# Side-chain changes in a minibinder against a DUF892 protein

The target is a DUF892-containing protein from Deinococcus, or possibly one domain of it.

Target sequence: MAMQMQDLQALYVHKLQDIYSAEQQALDLMEQSVGLVQTPELQQGIRLHIDQTRQHIQRLDQIFDKLDEEPGGETCEGMRGLVQEAQKLMGQPASPEVLEAGMIACRQAVEHYEIAGYGTARTYAELLGDQEAARLLDQTLEEEKATDEKLSQIARQVNVEAMDA

The binder is a minibinder of 88 residues, starting from this sequence: SAGLTPEERAEQAELARRMRRELFNFLGEAMRYIAALDPKGELDPDILQEFIEKAKAFKKFFEEQEDQELMAAFAQAWIEYLEAKRAQ

Predicted starting complex, target first:
């Protein structure tokens, strides 16, 4: 029991550190990308999610403080790959409409990666009996899901425009 | 080289982050200019040359940074693209 709890807690801390790196990378990507978009709803959505992502990081800091653990130290390689794919798209000459459509796809991949990560971390927090951490992680998870739904709505409009361009 | 303090490394990382944002803002500007004027045959060679020089400056900056090879490659790809447009 105690060894199993310590093993799960180590996995949980590692998952939180991974998510912390992922959120910092996602924030940087959004700050890079906001100047490339021309659709007002997409631009506004990115600016809102930048603010939300800073709040996500603050919630992670609260969780790390209670665990007496350091948030940094490792690079999330999964998010690094998604960010590099997005940057490859953003760095290529392309029509504005096609670029925007591709950027939405990259943004949704990032959101789905975060949804999986936060869902996992919430489950670990619940199993370890940390209801406060589980509540904070669930709040972030629901914000990521809402962002994904909004991107899907925007994508339907932007993809039609890319087809007509 | 290896003598940077933690504060100096943080400043370099922040500068690199800001320059990446500026690179993509510039790429967006160049993309919109070309999309608006290329179909009309109205690209200005002097404006294209200004874009080329700016892309070259970004490439040089990122070549001097650790772990920014991808950004340098993007700047290079745009130099080649812009030169091709200017040659038309």
């Amino acid at each position: 029991m105690a060894m199993q709890m310590q093993d799960l807690q180590a996995l949980y801390v590692h998952k939180l550190q991974d998510i912390y790196s992922a959120e910092q990378q996602a924030l940087d990507l959004m700050e890079q990308s906001v100047g490339l978009v021309q659709t007002p709803e997409l631009q506004q959505g990115i600016r809102l999610h930048i603010d939300q992502t800073r709040q996500h990081i603050q919630r992670l800091d609260q969780i790390f403080d209670k665990l007496d653990e350091e948030p940094g130290g490792e690079t999330c390689e999964g998010m690094r790959g998604l960010v590099q794919e997005a940057q490859k798209l953003m760095g290529q000459p392309a029509s504005p409409e096609v670029l925007e459509a591709g950027m939405i796809a990259c943004r949704q991949a990032v959101e789905h990666y975060e949804i999986a990560g936060y869902g996992t971390a919430r489950t670990y927090a619940e199993l370890l009996g940390d209801q406060e951490a589980a509540r904070l992680l669930d709040q972030t998870l629901e914000e990521e899901k809402a962002t994904d739904e909004k991107l899907s709505q925007i994508a339907r409009q932007v993809n039609v425009e890319a087809m007509d361009a | 080289s290896a003598g940077l303090t933690p504060e100096e490394r943080a400043e370099q990382a922040e500068l690199a982050r800001r320059m990446r944002r500026e690179l993509f803002n510039f790429l967006g500007e160049a993309m919109r200019y070309i999309a608006a004027l290329d179909p009309k045959g109205e690209l200005d060679p002097d404006i294209l040359q200004e874009f080329i020089e700016k892309a070259k400056a970004f490439k040089k900056f990122f070549e001097e940074q650790e772990d920014q090879e991808l950004m340098a490659a993007f700047a290079q790809a745009w130099i080649e693209y812009l030169e091709a447009k200017r040659a038309q």

The site spans two stretches of the target. One is helical and runs from the acidic D28 and E31 through Q32 to G35 and L36. The other runs from helical Q87, K88, M90 and G91, through a loop containing P93, to P96 and L99. The binder meets them with its helices 1 and 3. All structures and binding outcomes here are computed predictions, and none comes from an assay.

Each design is made from the best so far, the incumbent, and compared with it. Mutations carry forward only when their design becomes the incumbent.

## Design 1: F24→H/M31→N/R32→H/F74→Y

Binder F24 lies against target Q32, L36 and M90, and binder M31 against target P96 and L99. Binder R32 hydrogen-bonds to the target's G35 backbone, while binder F74 covers target Q87, K88 and G91.

This design is predicted to bind far worse and cannot be placed reliably on the target. Lost nonpolar packing is a plausible cause, but no single mutation can be blamed.

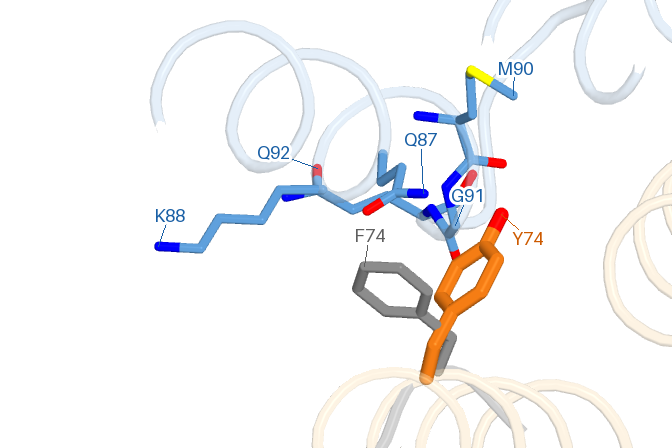
F74→Y is overlaid on the incumbent's pose near target Q87, K88 and G91, with the old side chain gray, the new one orange and target residues blue. These views use one predicted model apiece and draw its polar contacts as dashes; some don't hold up in repeat predictions, and the text doesn't count them.

## Design 2: F74→E

Here only binder F74, the ring over target Q87, K88 and G91, changes. The modelled interaction gets much weaker, and the binding geometry becomes uncertain. Although glutamate could in principle pair with the lysine, this position probably needs nonpolar packing, and burying a charge is costly.

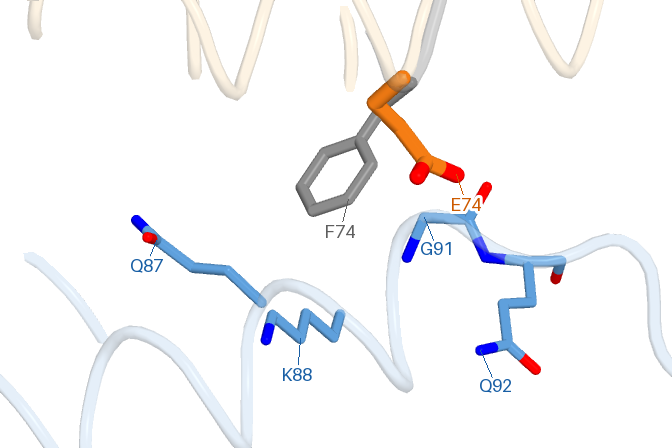
F74→E is laid onto the incumbent's pose beside target Q87, K88 and G91.

## Design 3: R20→T

Binder R20, in helix 1, forms a salt bridge with target D28. With threonine, the design is predicted to bind better and becomes the incumbent.

Binder T20 rests against target Q32. The salt bridge is gone, and binder R17 also loses its contact with target D28. A short side chain may be cheaper to immobilize, but the contacts alone do not explain the gain.

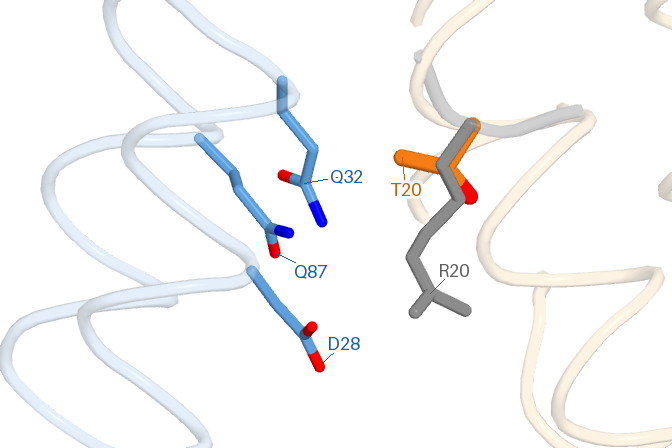
R20→T is shown with target D28, Q32 and Q87.

## Design 4: Y81→W

Binder Y81, in helix 3, leans on P93 in the target's loop. Tryptophan makes the modelled interaction weaker.

The new ring still meets the proline, but binder F24, M31 and L70 lose touch with target Q87, A94 and K88, respectively. The extra bulk may nudge the binder away from these contacts.

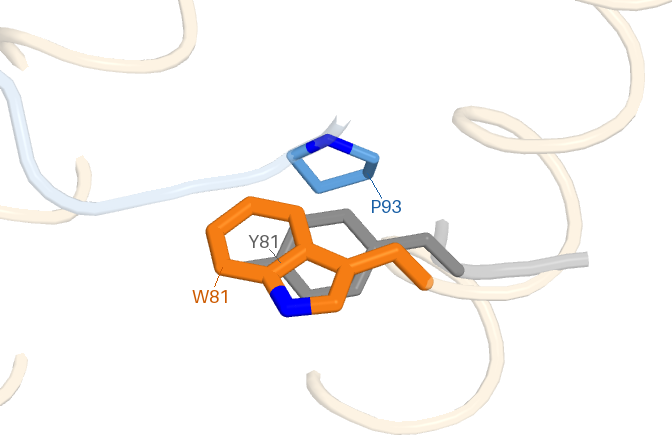
Y81→W appears next to target P93.

## Design 5: F24→L/N25→G/M31→L/F74→N

In the incumbent, binder F24 contacts target Q32, L36, Q87 and M90, and binder N25 grazes target G35. Binder M31 meets target A94, P96 and L99, and binder F74 meets target Q87, K88 and G91.

Predicted binding is far worse, with no dependable arrangement of the complex. Removing both rings and putting a flexible glycine into a helix could each contribute.

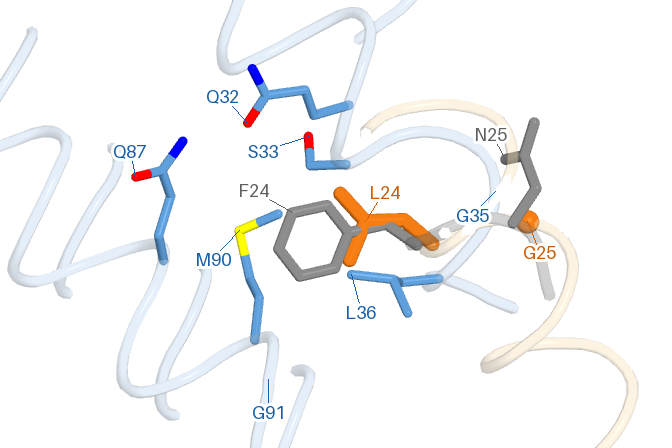
F24→L/N25→G is superimposed on the incumbent's pose near target Q32, G35, L36 and M90.

## Design 6: M31→R

Binder M31, in helix 1, sits against the target's nonpolar A94, P96 and L99. The arginine design is predicted to bind about as well, so the incumbent stays.

Binder R31 keeps contact with target P96 and L99 and hydrogen-bonds to the backbone of target M90 and Q92. Its hydrocarbon stem probably stands in for methionine, while the new bonds may only repay the cost of taking its charge out of water.

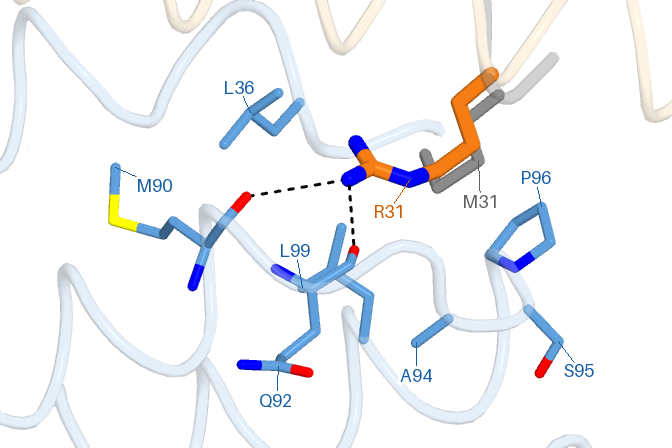
M31→R is shown among target M90, Q92, A94, P96 and L99.

## Design 7: T20→H

Binder T20 touches target Q32. With histidine in its place, the design is predicted to bind worse. The ring touches the same glutamine, so the contacts leave the loss unexplained.

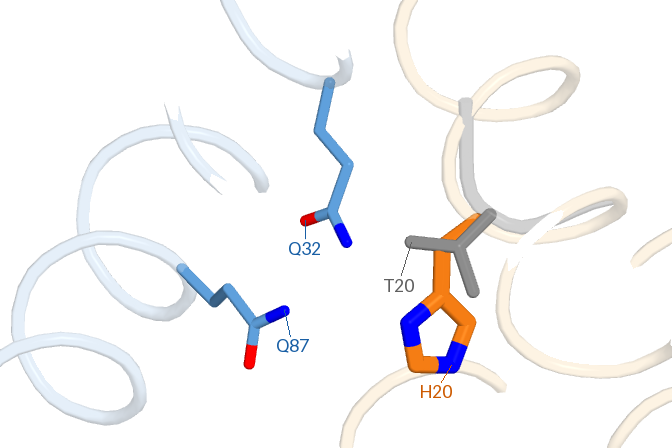
T20→H is drawn with target Q32 and Q87.

## Design 8: F24→T

Binder F24 reaches from helix 1 to both stretches of the target, meeting Q32 and L36 in one and Q87 and M90 in the other. The modelled interaction gets far weaker with threonine.

No trustworthy pose emerges. A small, polar side chain probably cannot fill the space that the ring occupies.

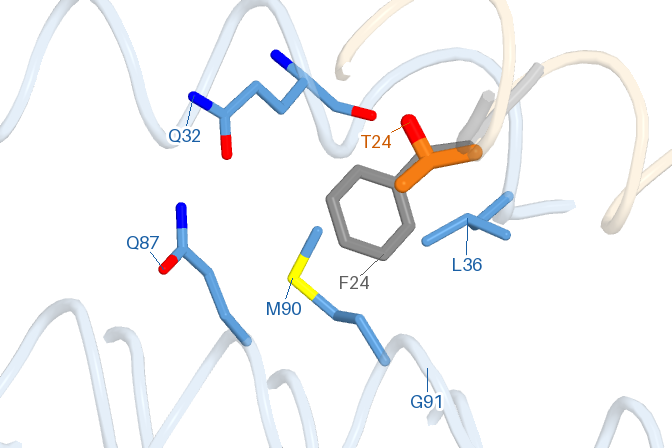
F24→T is placed on the incumbent's pose amid target Q32, L36, Q87 and M90.

## Design 9: F24→Y

This mutation adds a hydroxyl to the binder ring lying among target Q32, L36, Q87 and M90. The design is predicted to bind far worse.

Binder Y24 gains target S33 and loses target Q87, keeping its other neighbours. The binder shifts, and its R21 loses a salt bridge to target E31. The hydroxyl seems to fit only at the cost of displacing the binder.

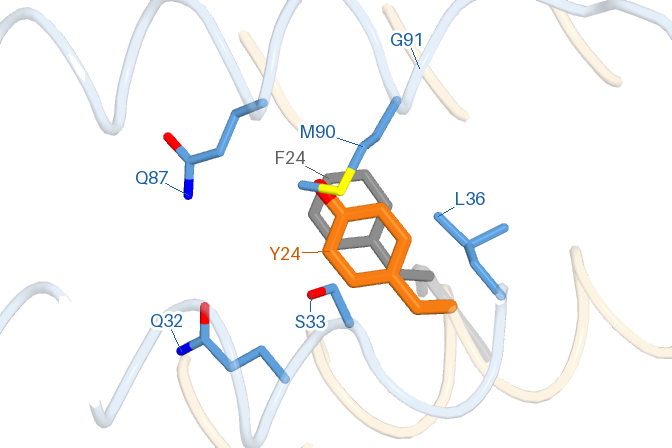
F24→Y appears with target Q32, S33, L36, Q87 and M90.

## Design 10: F24→W

A larger ring system replaces binder F24 against target Q32, L36, Q87 and M90. The modelled interaction gets weaker, though less severely than with threonine or tyrosine.

Binder W24 keeps those neighbours and adds target G91, but binder M71 loses its contact with target Q87. The space apparently suits an aromatic ring of phenylalanine's size best.

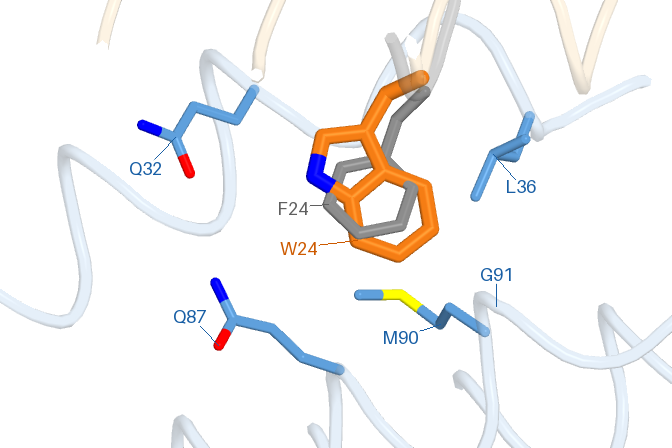
F24→W is shown with target Q32, L36, Q87, M90 and G91.

## Design 11: T20→R/R21→I/M31→N/A77→Q

Binder T20 touches target Q32, and binder R21 forms a salt bridge with target E31. Binder M31 lies on target A94, P96 and L99, while binder A77, in helix 3, has no lasting contact.

The combination is predicted to bind far better, and all four mutations pass into the new incumbent.

Binder R20 now rests on target Q32, and binder I21 on target E31 and Q32. Binder R17 takes over the salt bridge to target E31 and regains target D28. Binder N31 hydrogen-bonds to the target's A94 backbone. Binder Q77 does likewise at target G91 and also touches target P93. Amide side chains suit exposed backbone, which may explain part of the gain, but no mutation is tested separately.

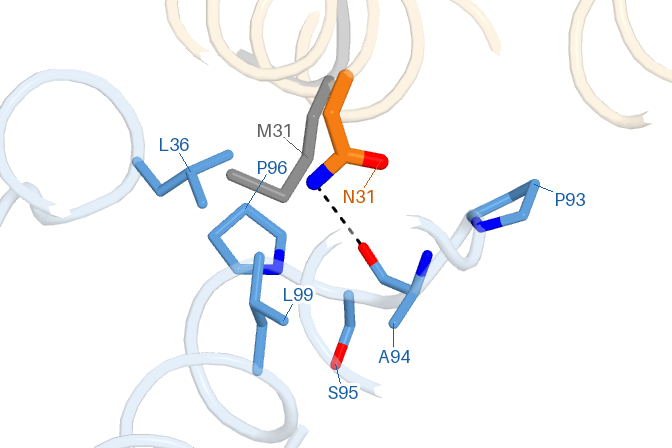
M31→N is drawn near target P93, A94, P96 and L99.

## Design 12: T5→S

Binder T5 sits in a loop and makes no persistent contact with the target. Predicted binding is essentially unchanged, and the incumbent stays. Serine makes no steady contact either, which probably explains the indifference.

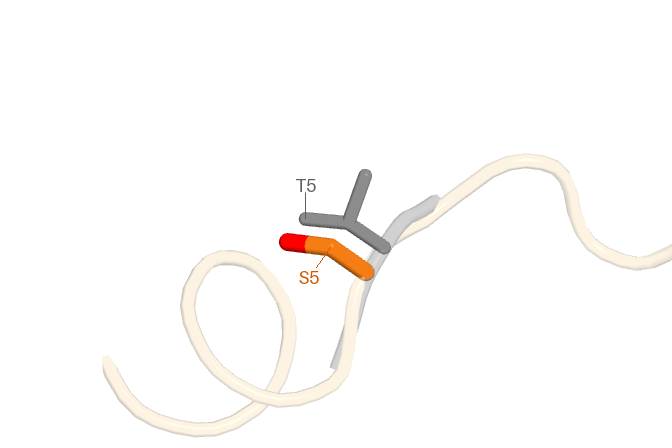
T5→S is shown with no target residue near enough to draw.

## Design 13: F74→I

Binder F74 still covers target Q87, K88 and G91. With isoleucine the modelled interaction gets stronger, and this design becomes the incumbent.

Binder I74 touches only target G91. Binder L70 gains target Q84, while binder Q77 loses target P93. A compact nonpolar side chain may let helix 3 settle more comfortably, without the charge that glutamate brings.

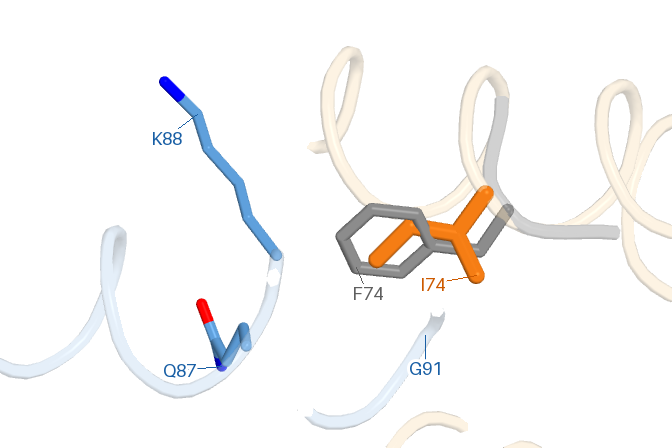
F74→I appears beside target Q87, K88 and G91.

## Design 14: F24→V/Q77→V/W78→F/Y81→K

Binder F24 sits among target Q32, L36, Q87 and M90. Binder Q77 and W78 hydrogen-bond to the target's G91 backbone. The tryptophan also lies along target Q92 and P93, and binder Y81 touches that proline.

The design is predicted to bind far worse, and its placement is unreliable. Valine and phenylalanine side chains cannot donate hydrogen bonds, and the rings at binder positions 24 and 81 are gone. Any of these losses could matter.

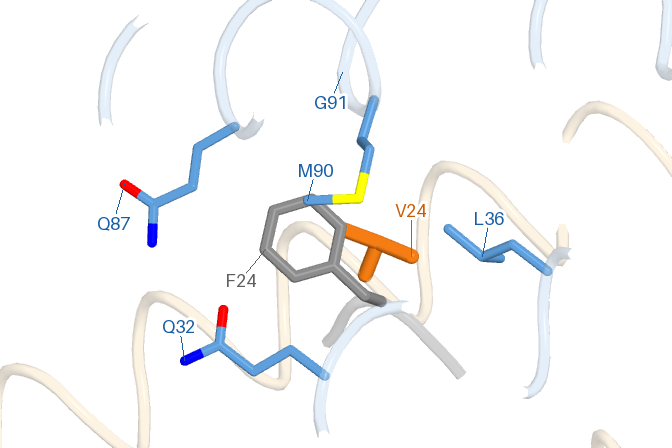
F24→V is shown with target Q32, L36, Q87 and M90.

## Design 15: R17→K

Binder R17, in helix 1, touches target D28 and forms a salt bridge with target E31. The modelled interaction holds about level, so the incumbent keeps arginine.

Lysine forms salt bridges with both acids, which suggests that either positive side chain serves here.

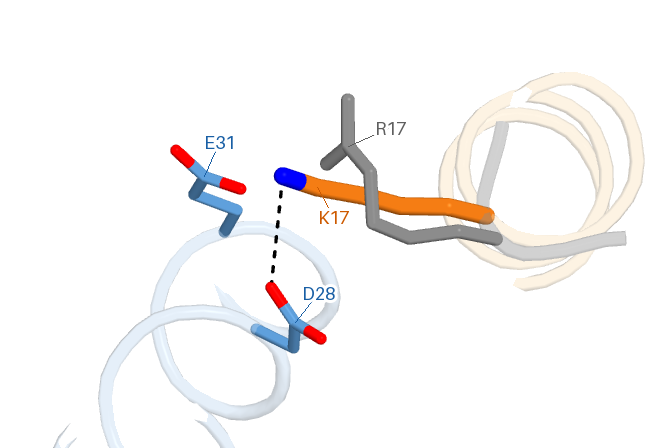
R17→K is drawn with target D28 and E31.

## Design 16: R20→E/F24→N/N25→R/N31→E

Binder R20 and F24 both touch target Q32, and the ring also meets target L36, Q87 and M90. Binder N25 brushes target G35, and binder N31 bonds to the target's A94 backbone.

The modelled interaction gets far weaker, leaving no credible pose. Losing the ring may be enough. In addition, binder E20 brings negative charge near the target's acids, and binder E31 cannot donate asparagine's hydrogen bond.

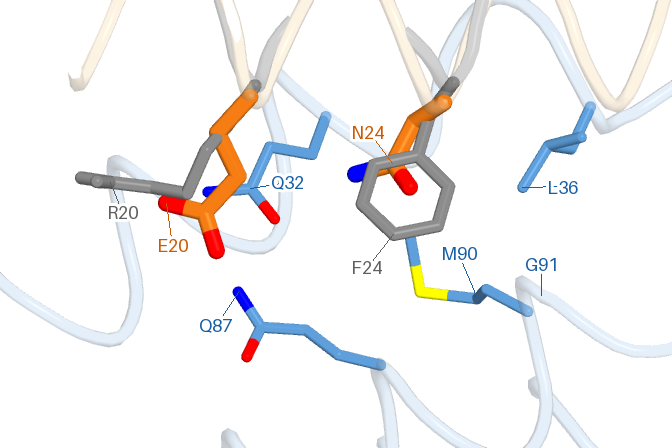
R20→E/F24→N is overlaid on the incumbent's pose near target Q32, L36, Q87 and M90.

## What this target wants from a binder

Design 13 ranks highest and is predicted to bind far better than the start, with a confidently modelled interface. It differs from the start by R21→I/M31→N/F74→I/A77→Q.

Final sequence: SAGLTPEERAEQAELARRMRIELFNFLGEANRYIAALDPKGELDPDILQEFIEKAKAFKKFFEEQEDQELMAAIAQQWIEYLEAKRAQ

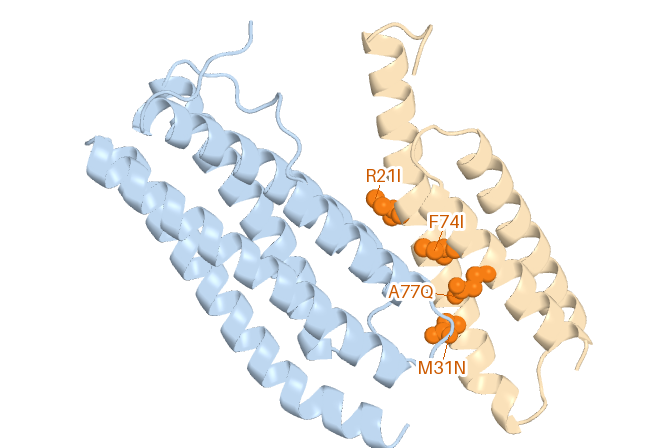
The final complex shows the target in pale blue and the binder in pale orange, with side chains that differ from the start as orange spheres.

On binder helix 1, the predictions most clearly favor F24, set among target Q32, L36, Q87 and M90. They accept arginine or lysine at binder position 17, facing target D28 and E31. Binder R20, I21 and N31 are favored as a group with Q77 on helix 3, supplying packing around target Q32 and hydrogen bonds to the target backbone. Binder R32 also bonds to backbone, at target G35, though it is never varied alone.

On binder helix 3, the predictions favor a compact nonpolar residue at 74, over target G91, and tyrosine rather than tryptophan at 81, against target P93. The best model also has hydrogen-bond donors, binder Q77 and W78, directed at the target's G91 backbone.

The predictions argue against shrinking, enlarging or hydroxylating binder F24, placing an acid at position 74, or adding bulk at 81. Extra contacts alone do not ensure better predicted binding, so each side chain is best judged together with its effect on the rest of the interface.